# Substitutions in a minibinder against an Enterococcus DUF3788 protein

Let's begin with the surface our binder covers on its target, a DUF3788 domain-containing protein from Enterococcus. It is mostly strands and loops, with lysines and arginines alongside a hydrophobic patch. Every structure and outcome here is computed, with no measured affinity behind it.

Here is the target: MLWSEKYTKEVEPTPQQVKEFINNPMFEELDSYLQDTYKIKAKKAYSGCAMNQGIWKGWNIKYQKKGRSICTLYPQEGYVLALLPLNHEELAEAEILLPTLSKETQEIYNNAKVGRTGKSLPLEVRNESTVKDIKQIVSLRIHE

And here is our starting minibinder, 63 residues in two helices: SEEQREMIIEDKIIEFEALVNMVKESGASPEVVRAAREALFPEMMEQIEEVFEEVEEEEEEEQ

Predicted complex (target, then binder):
Amino acid sequence: MLWSEKYTKEVEPTPQQVKEFINNPMFEELDSYLQDTYKIKAKKAYSGCAMNQGIWKGWNIKYQKKGRSICTLYPQEGYVLALLPLNHEELAEAEILLPTLSKETQEIYNNAKVGRTGKSLPLEVRNESTVKDIKQIVSLRIHE
Amino acid sequence: SEEQREMIIEDKIIEFEALVNMVKESGASPEVVRAAREALFPEMMEQIEEVFEEVEEEEEEEQ
Repeated sequence: MLWSEKYTKEVEPTPQQVKEFINNPMFEELDSYLQDTYKIKAKKAYSGCAMNQGIWKGWNIKYQKKGRSICTLYPQEGYVLALLPLNHEELAEAEILLPTLSKETQEIYNNAKVGRTGKSLPLEVRNESTVKDIKQIVSLRIHE
Repeated sequence: SEEQREMIIEDKIIEFEALVNMVKESGASPEVVRAAREALFPEMMEQIEEVFEEVEEEEEEEQ
């Protein structure tokens, strides 16, 4: 059953229901890291967009700190798709960080298109290696 | 602040363009890509407004 079929716009899932649907401890690790380490609020938003085979449709989880978008997680069965925004200044920092990241993440970074205001990295959160990479990348957005 | 509002807008545009680009990269026709922009743009604007309101409330609380 697709995420958006189980939780419609009128039926917002609880945090426990989100964890149960994804059924991957890597999501729980990333969620706890973001909220506990940086005191980032997790908020749910709904997208009705069925494009890209419905991957984005349904409730998604947004992580924001003082108005700055840190990432968005799209629940899937067995993993989450993470979308990590970086502005142009942060991209310069990311180039220095890049050699320390996994090869898979480097490929995704290099393939992501740079727009006028920056780019976003689409990472599939399935394993610890990707979670480790995400932790490093989001630190570029925190601006302590 | 005007700088913070620009940052909020920029963040949401980055996400919006990435989603549209993912539709393009899936091999979708120009008409499908245009439909994706039309579906996602109002959602982006709604999210920007929500963040503006949240930040305004936080700034007032801190002063």

We compare each candidate with the working design, the best one so far.

## L40V

We start with L40V, and predicted affinity falls. In helix 2, valine still meets the target's C49, as leucine does. Elsewhere, binder K12 loses hydrogen bonds to target Q64 and S69, and binder V23 leaves target W56. Perhaps the shorter side chain changes how the helices settle.

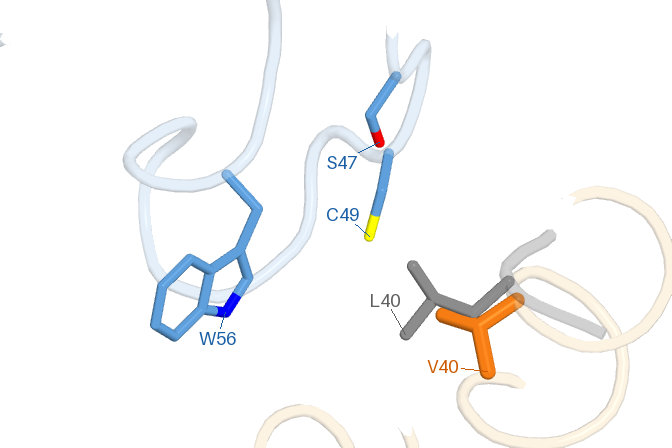
L40V near target S47, C49 and W56, with the old side chain gray, the new orange and target residues blue. Only one of the repeated predictions is pictured each time, with dashes for its possible hydrogen bonds; a bond that most other predictions lack is treated as absent in the text.

## E10D/E25I/A35E/L40M

The calculation strongly disfavors E10D/E25I/A35E/L40M and finds no reliable pose. Binder L40 originally rests on target C49, while the other three only graze the surface. That makes L40M a suspect, though we cannot separate the effects.

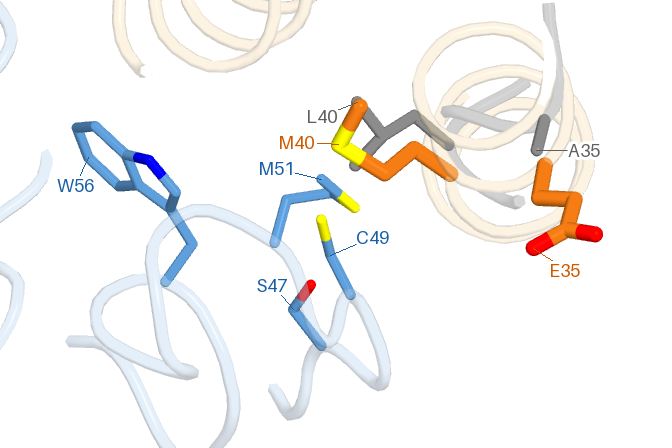
L40M and A35E with target S47, C49, M51 and W56.

## E58D

With E58D, predicted affinity holds about level. In helix 2, a glutamate that brushes target K66 becomes an aspartate paired with target K41. The salt bridge brings no evident gain, and we keep E58.

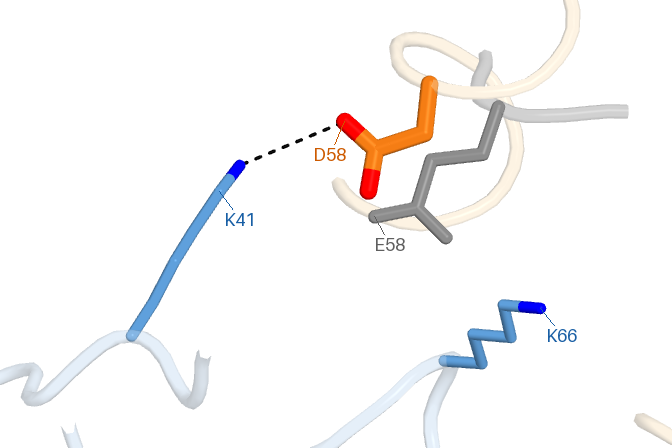
E58D beside target K41 and K66.

## D11S/L19V/L40Q/E43Q

D11S/L19V/L40Q/E43Q underperforms badly in silico, leaving the binder's placement uncertain. It removes the charge facing target R141, shortens the leucine on target W56 and L83, and alters the partners of the target's S47–C49 loop. Any of these could contribute.

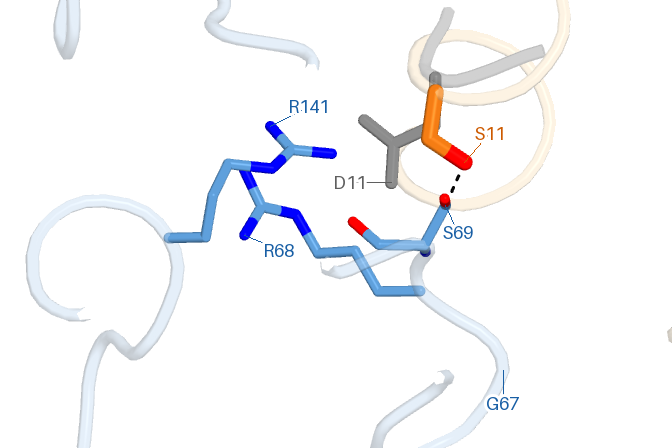
D11S among target G67, R68, S69 and R141.

## A35Q

The calculation is largely indifferent to A35Q. Both side chains only skim target M51 from helix 2, so there seems little to gain or lose. Alanine stays.

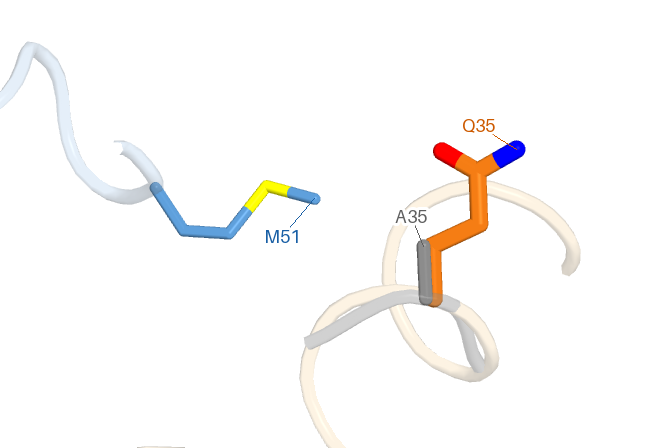
A35Q next to target M51.

## Q4R

With Q4R, predicted affinity rises. Early in helix 1, glutamine hydrogen-bonds to the backbone of target K66, whereas arginine makes only glancing contact in this model. The contacts don't explain the gain, but R4 enters the working design.

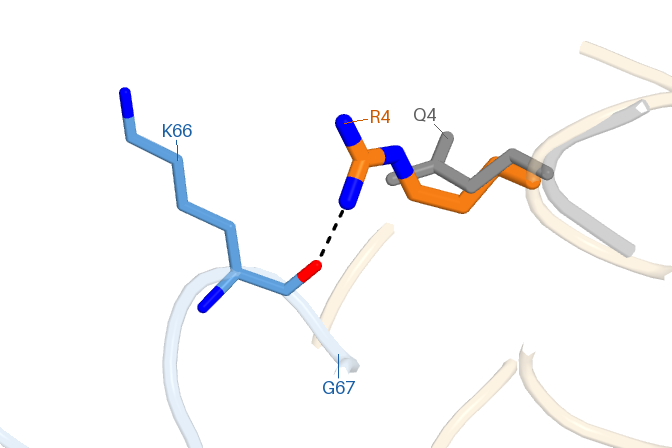
Q4R beside target K66 and G67.

## E50R/V51A/V55I/E58Q

E50R/V51A/V55I/E58Q is disfavored by the calculation. Helix 2 gives up salt bridges from E50 to target K43 and from E58 to target K41, plus V51's packing against target G67. I55 finds no lasting partner, and helix 1 loses contacts with target Q64 and G67. Acids probably suit this lysine-rich edge, though the lost packing may matter too.

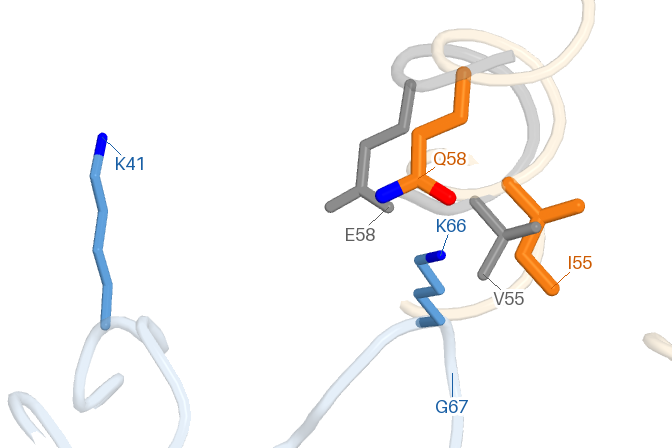
E58Q and V55I with target K41, K66 and G67.

## D11L

Predicted affinity falls sharply with D11L, and no dependable pose remains. From helix 1, aspartate forms a salt bridge with target R141 and a hydrogen bond with the backbone of target S69. A leucine side chain can make neither, which likely explains the loss.

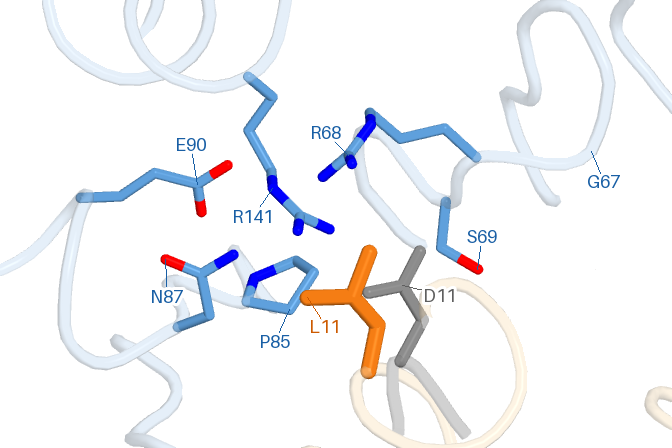
D11L overlaid on the earlier pose, near target R68, S69, P85 and R141.

## Q47D

Q47D performs about the same in silico. This helix 2 position stays against target K62 and adds a salt bridge to it, but binder E15 loses its own bridge to that lysine. We seem merely to trade partners, so Q47 remains.

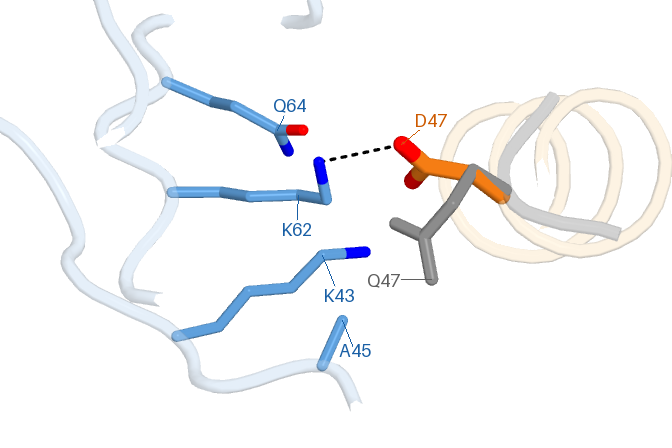
Q47D among target K43, A45, K62 and Q64.

## M7L/E15L/Q47D/V51T

For M7L/E15L/Q47D/V51T, predicted affinity drops steeply and the pose is unreliable. Beforehand, binder E15 pairs with target K62 and hydrogen-bonds to target T72 and Y74, which leucine cannot do. The other substitutions alter side chains lying on target K62, G67 and R68, so we cannot blame one alone.

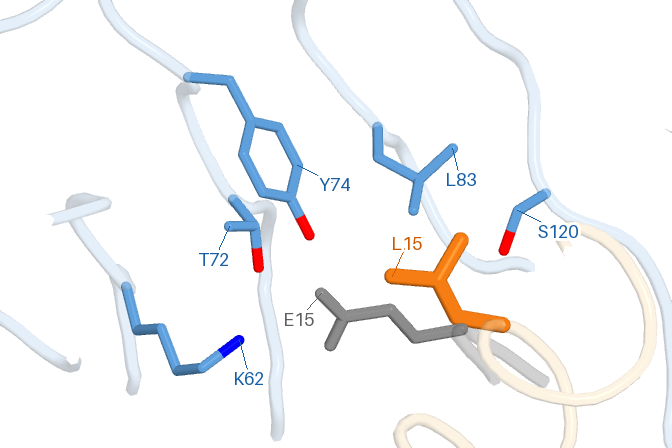
E15L overlaid on the earlier pose, near target K62, T72 and Y74.

## V51T

On its own, V51T is favored by the calculation. Threonine, about the size of valine, preserves helix 2's contact with target G67 and adds a hydrogen bond to target Q64. Gaining a hydroxyl without sacrificing shape plausibly explains the result. We carry T51 forward with R4.

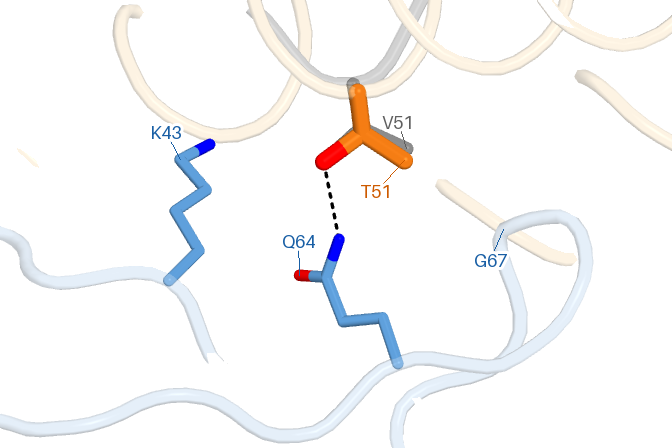
V51T with target K43, Q64 and G67.

## D11N

D11N underperforms by a wide margin in silico. Asparagine keeps the contacts with target S69, but the salt bridge to target R141 becomes a hydrogen bond. Binder K12 and T51 also lose hydrogen bonds to target S69 and Q64, respectively. Since the shape hardly changes, we infer that the negative charge matters.

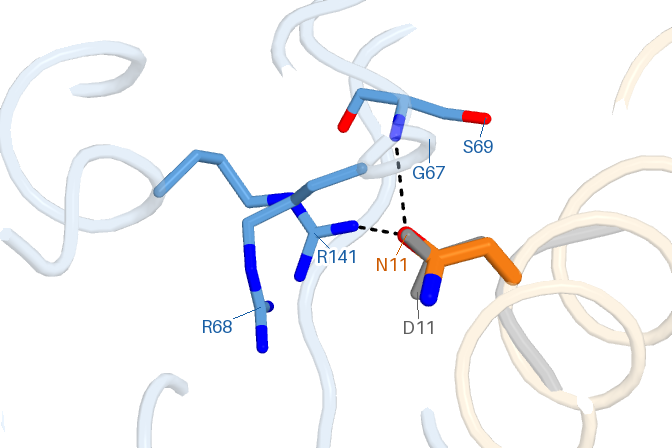
D11N beside target G67, R68, S69 and R141.

## R4E/D11L/A35V/Q47M

R4E/D11L/A35V/Q47M is heavily disfavored by the calculation, with no trustworthy placement. Binder residues facing target K66, M51 and K62 change, and the acid facing target R141 disappears. Given its result alone, D11L could be explanation enough.

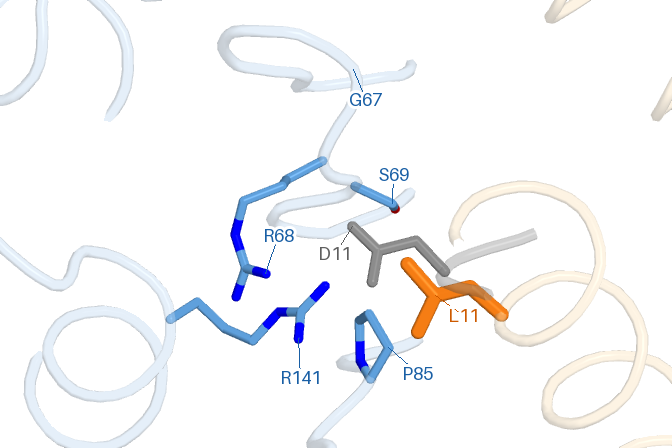
D11L with target G67, R68, S69, P85 and R141.

## I14Y/A18E/L19F/E25Q

Predicted affinity plunges with I14Y/A18E/L19F/E25Q, all in helix 1. In the working design, I14 nestles against target P85, N87 and T117–S120, A18 against target L83 and S120, and L19 against target W56 and L83. Binder E25 scarcely reaches target K113. Enlarging three packed side chains may crowd the interface, but we have no reliable pose to check.

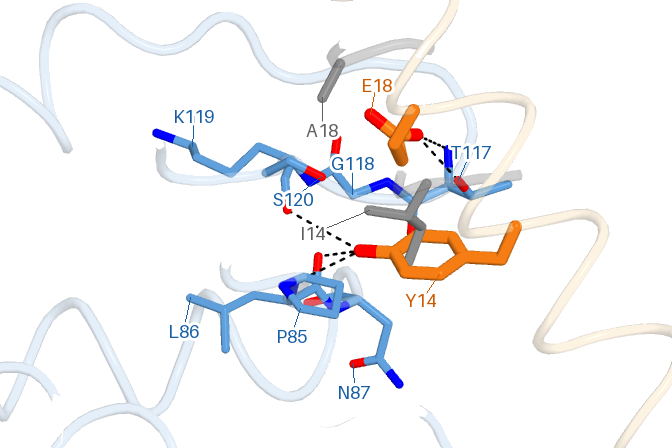
I14Y and A18E near target P85, N87, T117 and S120.

## M22Q/V32W/E43I/E54P

M22Q/V32W/E43I/E54P also greatly underperforms in silico, its pose unresolved. We put a polar group by target W56 and P122 and bulk by target M51, while removing acids that bond to target S47, G48 and K43. Proline may also distort helix 2. These possible causes remain entangled.

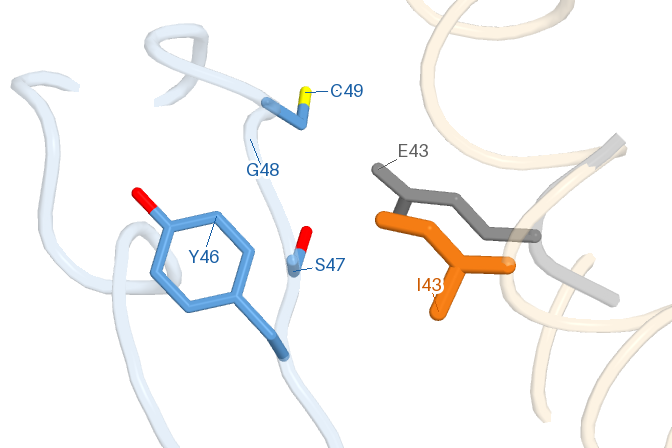
E43I overlaid on the earlier pose, beside target Y46, S47, G48 and C49.

## I14T/A18G/N21D/E62A

I14T/A18G/N21D/E62A outperforms the working design in silico. Binder T14 packs less widely than isoleucine, but keeps its backbone bond to target S120 and adds hydrogen bonds to the side chain and backbone of target T117. Binder G18 largely withdraws from target L83 and S120, D21 settles against target K113, and position 62 still has no steady partner.

Nearby, binder I13, L19 and M22 gain contacts with target T117, Y74 and L81, respectively. Helix 1 may sit more snugly, though no single substitution can claim the credit. We keep all four.

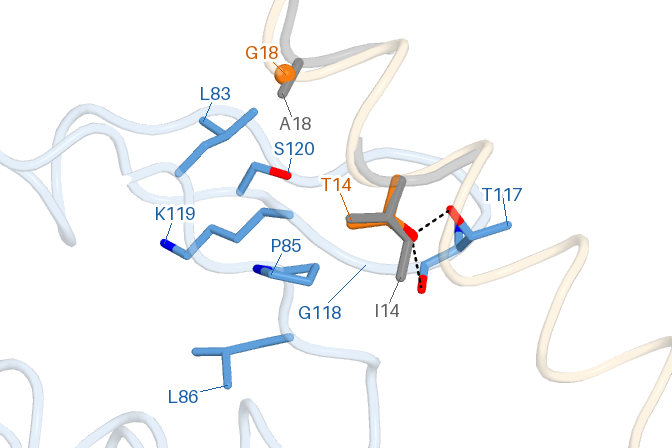
I14T and A18G among target L83, P85, T117, K119 and S120.

## E15L

Taken alone, E15L sends predicted affinity far down, and the binder cannot be placed with confidence. Leucine removes helix 1's salt bridge to target K62. Binder K12 lies near that same lysine, so the glutamate may also offset repulsion between two positive charges.

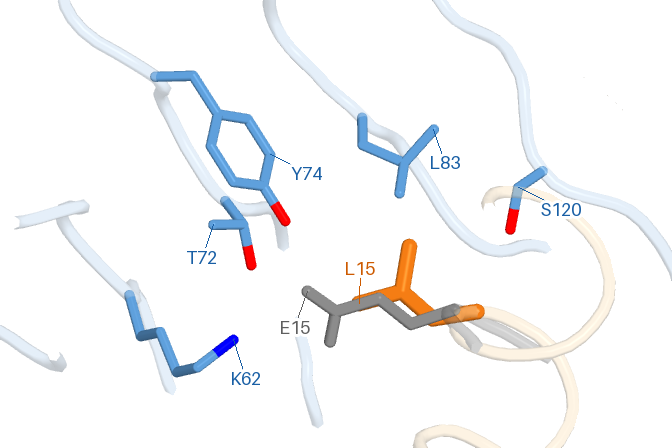
E15L overlaid on the earlier pose, with target K62, T72, Y74, L83 and S120.

## E10S/L40H/Q47R/E58L

The calculation disfavors E10S/L40H/Q47R/E58L. Binder H40 retains contact with target C49 and W56, but S10 loosens from target T117, and L58 forfeits the bridge to target K41. Binder R47 lies against target A45 and K62, without glutamine's hydrogen bond to target K43. A more positive helix 2 plausibly suits these lysines poorly.

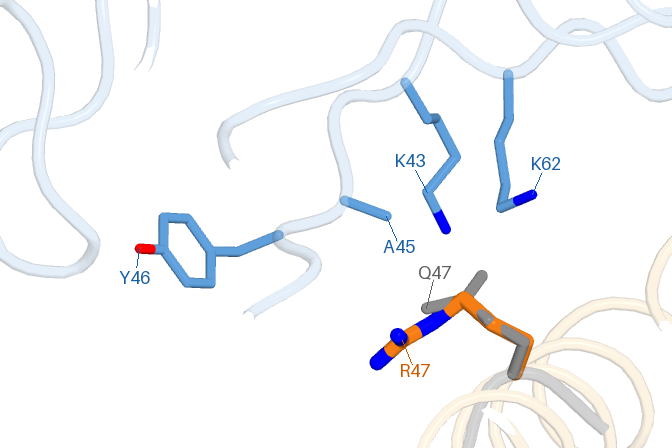
Q47R near target K43, A45, Y46 and K62.

## E10R/D11E/D21N/E50M

With E10R/D11E/D21N/E50M, predicted affinity falls. Binder E11 bridges to target R68 as well as R141, and R10 adds a hydrogen bond from its backbone to target T117. However, binder N21 slips from target K113, and target K43 loses its bonds to binder positions 47 and 50. The losses may outweigh the gains, or the longer acid may fit less comfortably.

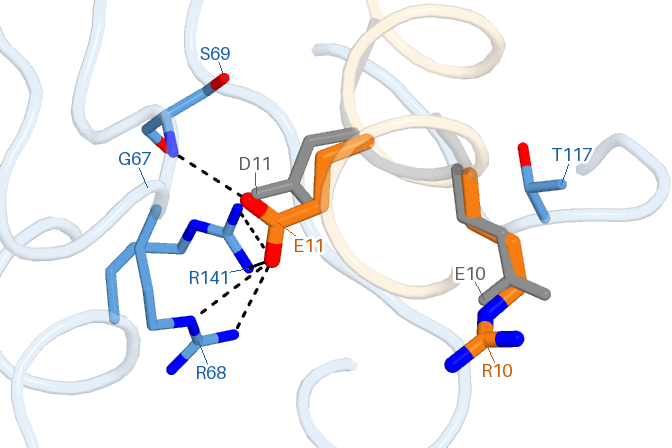
D11E and E10R with target R68, S69, T117 and R141.

## Q4R/I14T/A18G/N21D/V51T/E62A

Together, these retained substitutions give our best design, which far outperforms the start in silico and has a confidently predicted interface.

Its sequence is: SEERREMIIEDKITEFEGLVDMVKESGASPEVVRAAREALFPEMMEQIEETFEEVEEEEEEAQ

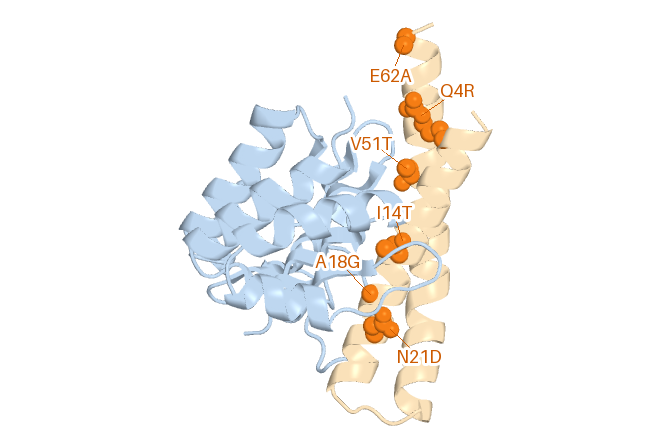
The whole final complex, target pale blue and binder pale orange, with side chains that differ from the start as orange spheres.

So what does this target want? Most clearly, the predictions favor acids on helix 1: D11 facing target R141 and S69, and E15 facing target K62. The favored design also lays hydrophobic L19, M22, V23 and L40 around target W56, and combines compact T14 and G18 with D21, a choice supported only as a group. R4 helps for reasons we cannot see.

On helix 2, the predictions favor a small hydrogen-bonding residue, T51, beside target Q64. With less direct evidence, they support keeping E43 by target S47, and E50, E54 and E58 along target K43 and K41.

They advise against neutralizing binder positions 11 or 15, shortening L40, enlarging positions 14, 18 and 19 together, or making helix 2 more positive near the target's lysines. And an added salt bridge need not raise predicted affinity, so always ask what it displaces.